The target is a ribosomal protein eL8/eL30/eS12/Gadd45 domain-containing protein from Bacillota.

Target sequence: MSLESLRTARKTVGAKQTLKAMKRNEVSAIYLAKDSDEAVVRPLADCAAQADIVVDSTYTMEELGEACRIKVKAAAVGLLK

Starting minibinder sequence: DSVEDLSPEDRIYYDRFQYNMGFAGSPIYVERLINLIRDVRVNRPRVFRIVRSILLELFENKPEQLGDFSEDEKAKLRRLIQ

Folding the sequences together gives this model.
Amino acid sequence: MSLESLRTARKTVGAKQTLKAMKRNEVSAIYLAKDSDEAVVRPLADCAAQADIVVDSTYTMEELGEACRIKVKAAAVGLLK
Amino acid sequence: DSVEDLSPEDRIYYDRFQYNMGFAGSPIYVERLINLIRDVRVNRPRVFRIVRSILLELFENKPEQLGDFSEDEKAKLRRLIQ
């Protein structure tokens, strides 16, 4: 998945919001930052595996933050259906 | 004030701010974030001015990006940057 799709997509930003949306079956794919604290993102990875949600782990927290047009780093982003 | 102009020592604190912000939903990282802001407010005024500017922008113009913070945590952050 590319970072460009994050610029205009409907999305959740942040691990907590993304996990909530995943549990509500509102997420088609997630980005997990490759440099994130694994303990924070592990629940999202587990949820994605159980629900067959696509996971991209190739980008840093900084790259995800910039792609989402936010002033802070992001550990996770969810693409909404 | 600009991140590019920070001393190497100040830059370490700015980088810690960014890292902790990335894990808003984790009480441990939020506690570290709050403590870091308290420290830089007193001891590193250039870092604090940048951090304050970022947080004010989020509160005023992009509050959805603070969605992982609880309302209590957001209130604490507002008080720190007043």

However plausible they look, all the structures and binding effects here are computed, not measured.

One would expect the G25S mutant to bind about as tightly as the starting design, our first incumbent. In a binder loop, Gly25 only grazes the target's Lys16. Serine rests against it, and binder Gly67 gains a backbone hydrogen bond to target Gln17. These additions bring no clear benefit, so glycine stays.

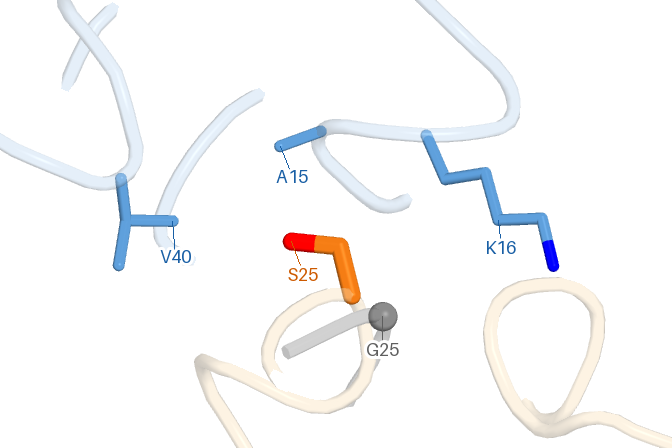
G25S near target Ala15, Lys16 and Val40, with the old residue in gray, the new in orange and the target's in blue. These views use one predicted model apiece and draw its polar contacts as dashes; the description keeps to bonds found in a majority of the models.

Given Y29M/D68L, the model expects greatly diminished binding. Binder Tyr29 hydrogen-bonds to target Asp37, while binder Asp68 bonds to the target's backbone at Ala15, Lys16 and Gln17. The hydrophobic replacements cannot reproduce those bonds, and no reliable pose emerges. Either mutation, or both, could be responsible.

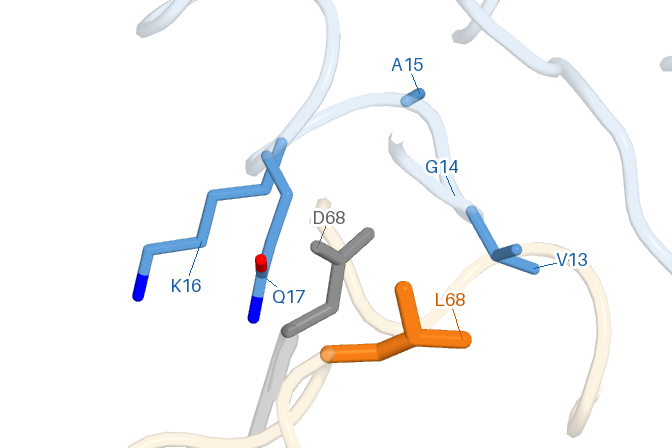
D68L beside the target stretch from Val13 to Gln17.

With I54K, the complex is predicted to form far less readily. Ile54, in the binder's third helix, lightly brushes target Lys71 and Val72, and the mutant cannot be placed with confidence. A positive charge may be repelled by Lys71, or may upset the binder's own packing.

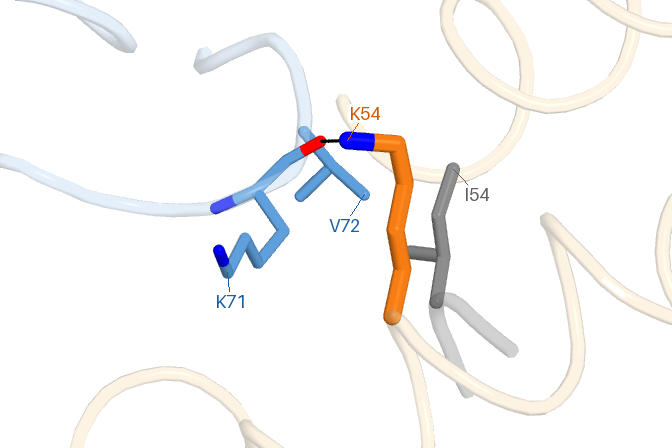
I54K next to target Lys71 and Val72.

In the model, I34F neither helps nor hurts binding appreciably. Neither side chain at this second-helix position keeps steady contact with the target, which probably explains the indifference. The incumbent stands.

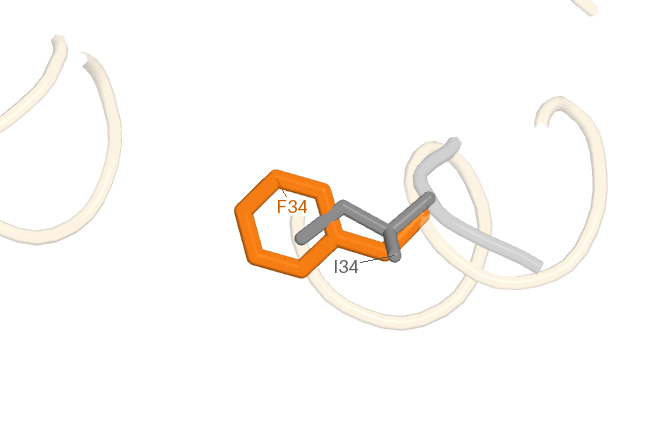
I34F, with no target residue close enough to draw.

The Y29H mutant should bind more weakly than the incumbent, according to the prediction. From the second helix, tyrosine hydrogen-bonds to target Asp37 and lies against it and Val40. With histidine the pose becomes uncertain, perhaps because the shorter ring cannot do both jobs.

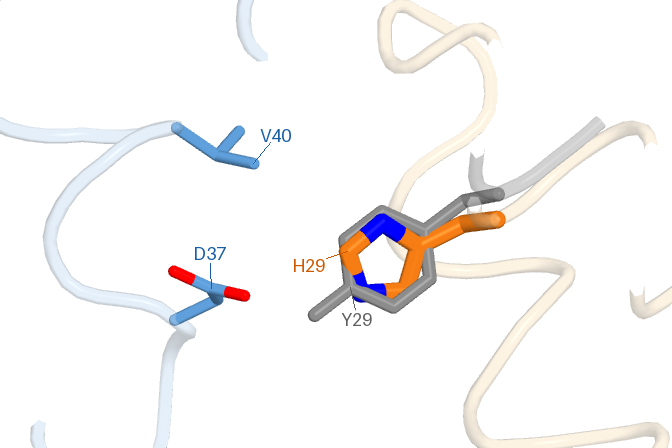
Y29H alongside target Asp37 and Val40.

For Q65A/G67E, the model expects much improved binding, making this the new incumbent. In this binder loop, Ala65 keeps glutamine's contact with target Ile70. Glu67 settles against target Gln17 and makes a backbone hydrogen bond to it, where glycine hardly touched. Binder Leu58 and Lys62 also gain contact with Ile70. The loop may now sit more snugly, though neither mutation can be credited alone.

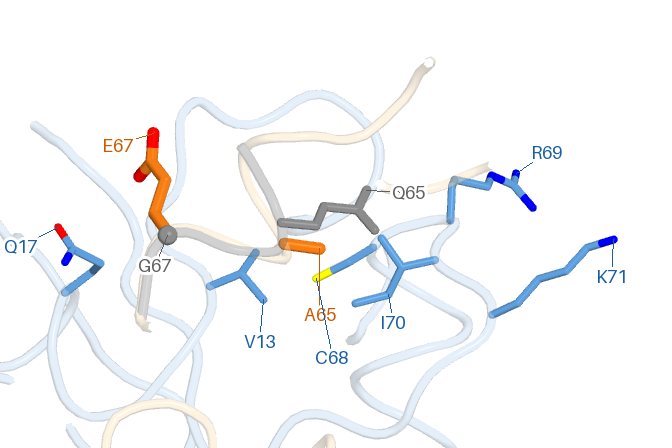
Q65A/G67E among target residues including Gln17, Arg69 and Ile70.

With Q18M, the modelled complex forms less readily. Gln18, in the binder's first helix, hydrogen-bonds to the backbone of target Lys71 and Lys73. Methionine preserves the packing against target Val72 and Lys73 but cannot make those bonds, a likely reason for the decline. Nearby, binder Phe17 and Ile54 lose their contacts, and Lys62 trades packing for a hydrogen bond.

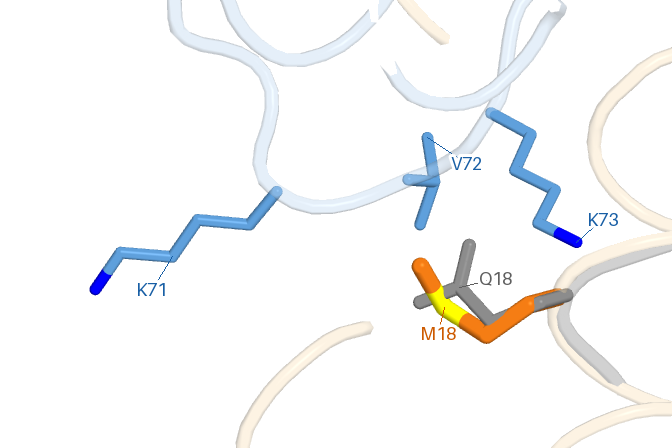
Q18M facing target Lys71, Val72 and Lys73.

M21E badly hurts predicted binding. Met21, also in the first helix, leans on target Val72, whereas the glutamate mutant has no trustworthy pose. Burying a negative charge against valine is probably costly.

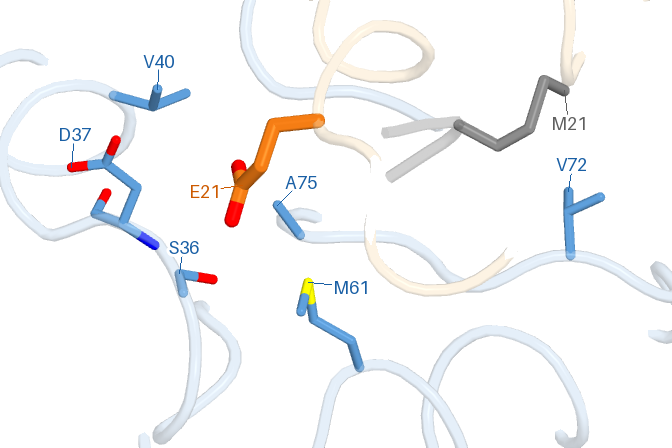
M21E laid onto the incumbent's pose, with target residues including Met61, Val72 and Ala75.

One would expect K62H/E71D to bind about as tightly as the incumbent. The binder's loop residue Lys62 lies against target Arg69 and Ile70; histidine keeps the Ile70 contact and hydrogen-bonds to Arg69's backbone, apparently an even trade. Binder position 71, in the fourth helix, has no steady target contact with either acid. Neither mutation is kept.

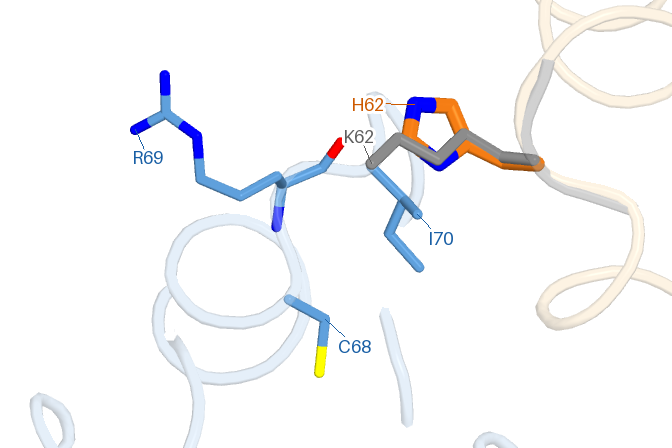
K62H beside target Cys68, Arg69 and Ile70.

Given D68G, the model expects diminished binding. Binder Asp68 nestles against target Gly14 and Lys16 and hydrogen-bonds to the backbone from Ala15 to Gln17. A carboxylate suits such a spot, since the start of a helix exposes backbone NH groups. Glycine manages only a backbone bond to Lys16.

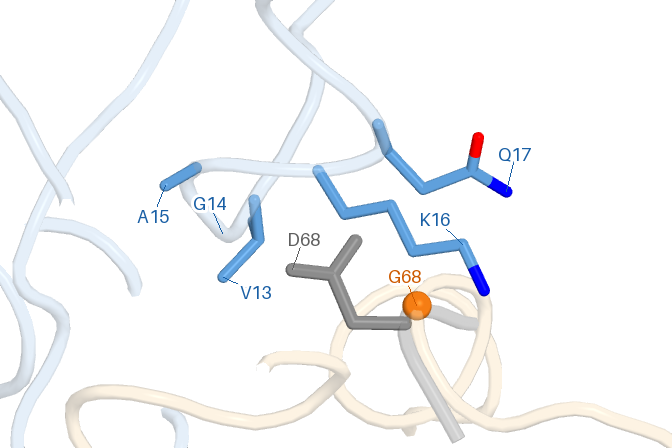
D68G against target residues Val13 through Gln17.

With F23R, the complex is predicted to form much less readily. From the first helix, Phe23 covers target Ser36, Asp37, Val40, Met61 and Ala75. Arginine makes a salt bridge with Asp37 but otherwise touches only Met61. Binder Tyr19 and Tyr29 also lose packing, and Gly22 loses its backbone hydrogen bond with target Ala75. The long, charged side chain seems to dislodge its neighbors.

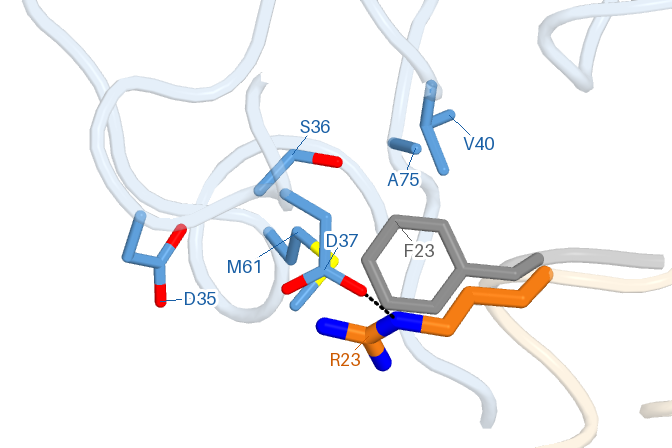
F23R among target residues including Asp37, Val40, Met61 and Ala75.

L58F sharply hurts computed binding. In the third helix, phenylalanine touches target Ile70 and Val72 just as leucine does. However, binder Lys62 and Ala65 lose their hold on Ile70, although Lys62 gains a bond to the backbone of target Arg69. The larger ring may push the adjoining loop aside.

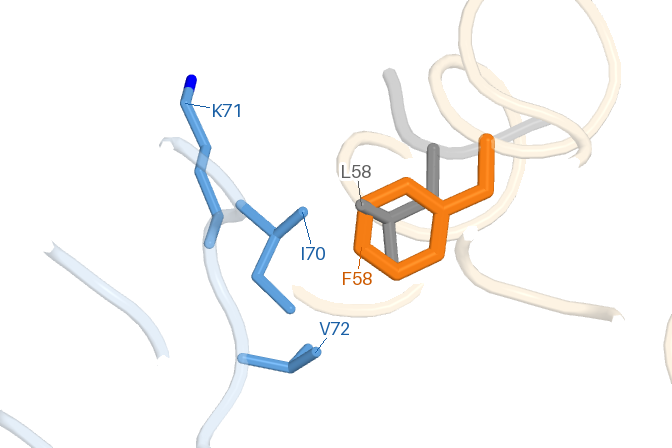
L58F next to target Ile70, Lys71 and Val72.

The Y14F/E67R mutant is expected to bind far more weakly than the incumbent. Binder Tyr14, in the first helix, only skims target Lys71, and phenylalanine makes no lasting contact. Arg67 retains glutamate's interactions with target Gln17, while binder Lys62 slips off target Ile70. These small shifts hardly explain the drop; the reversed charge or the missing hydroxyl could matter.

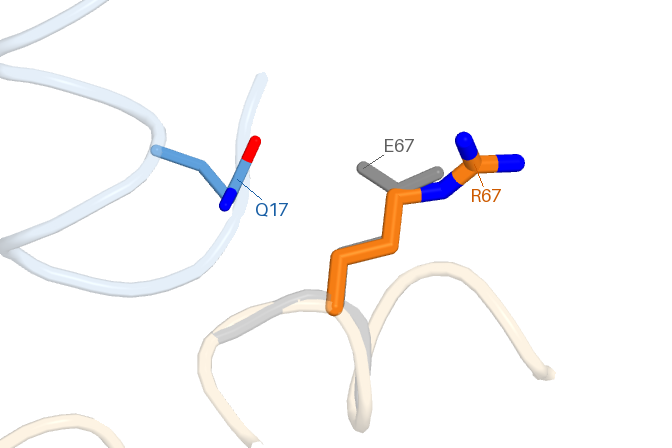
E67R beside target Gln17.

For M21Q, the model expects essentially unaltered binding, so methionine stays. Glutamine still touches target Val72 and adds a hydrogen bond to the backbone of target Lys73, while binder Gly22 loses its bond with target Ala75. Tolerance of this neutral amide suggests that glutamate's problem is its charge.

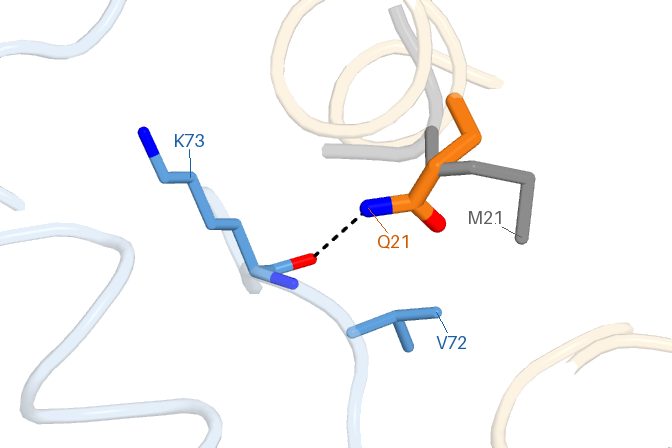
M21Q near target Val72 and Lys73.

With Q18V/F23N, the predicted complex forms less readily. Binder Val18 touches target Val72 and Lys73 but lacks glutamine's hydrogen bonds to the target backbone. Asn23 keeps only target Val40 from phenylalanine's broad footprint, and binder Lys62 leaves target Ile70. This mutant alone cannot tell us which mutation is responsible.

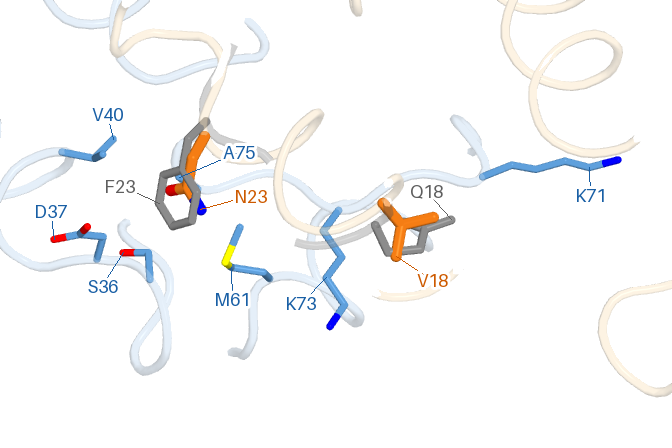
Q18V/F23N with target residues including Asp37, Val40, Lys71 and Lys73.

F17Q/F23K severely hurts modelled binding. In the incumbent, binder Phe17 rests on target Val72 and Phe23 spans the patch around target Val40. Once both first-helix rings are replaced, no convincing pose remains. Lysine may share arginine's difficulty at position 23, but the loss of Phe17 could also contribute.

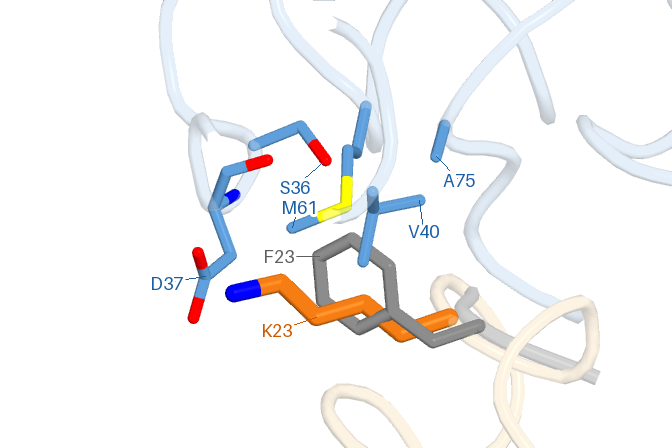
F23K facing target Ser36, Asp37, Val40, Met61 and Ala75.

One would expect F23N on its own to bind more tightly, and it becomes the incumbent. Asparagine gives up much of phenylalanine's packing but keeps target Val40 and adds a hydrogen bond to the backbone of target Asp37. A compact, neutral amide seems to suit this partly polar patch better than a ring or a long cation. The result also points to Q18V as the liability in Q18V/F23N.

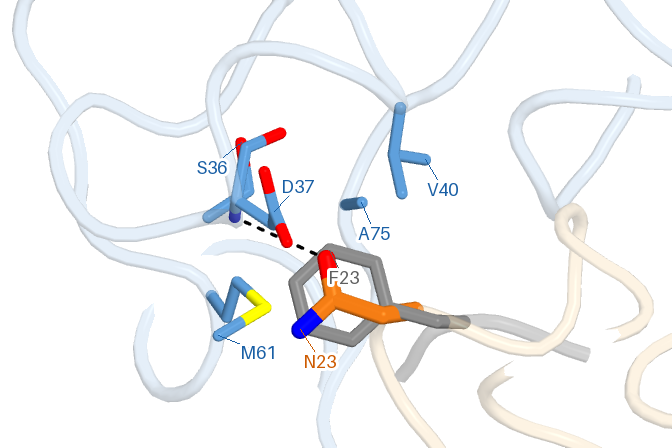
F23N amid target Ser36, Asp37, Val40, Met61 and Ala75.

The best design overall carries F23N/Q65A/G67E. It has a confidently modelled interface and is predicted to bind far better than the start.

Final sequence: DSVEDLSPEDRIYYDRFQYNMGNAGSPIYVERLINLIRDVRVNRPRVFRIVRSILLELFENKPEALEDFSEDEKAKLRRLIQ

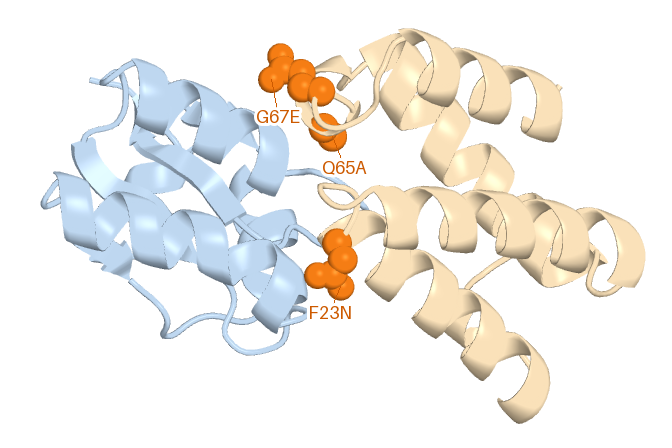
The whole final complex, with the target in pale blue, the binder in pale orange and the F23N/Q65A/G67E side chains as orange spheres.

The predictions favor a binder whose side chains hydrogen-bond to this target's backbone. That means glutamine at binder position 18 for target Lys71 and Lys73, asparagine at 23 for target Asp37, and aspartate at 68 for the target helix beginning at Ala15. Tyrosine is preferred at binder position 29, where it meets target Asp37 and Val40.

Around the target's Ile70 to Val72 loop, the predictions favor uncharged, well-fitted binder side chains: Ile54, Leu58, and methionine or glutamine at 21. In the binder's own loop, Ala65 and Glu67 are favored as a pair. The changes to avoid are a negative charge at 21, a positive charge at 23 or 54, a bulky ring at 58, and replacements that remove the side-chain hydrogen bonds at 18, 29 or 68.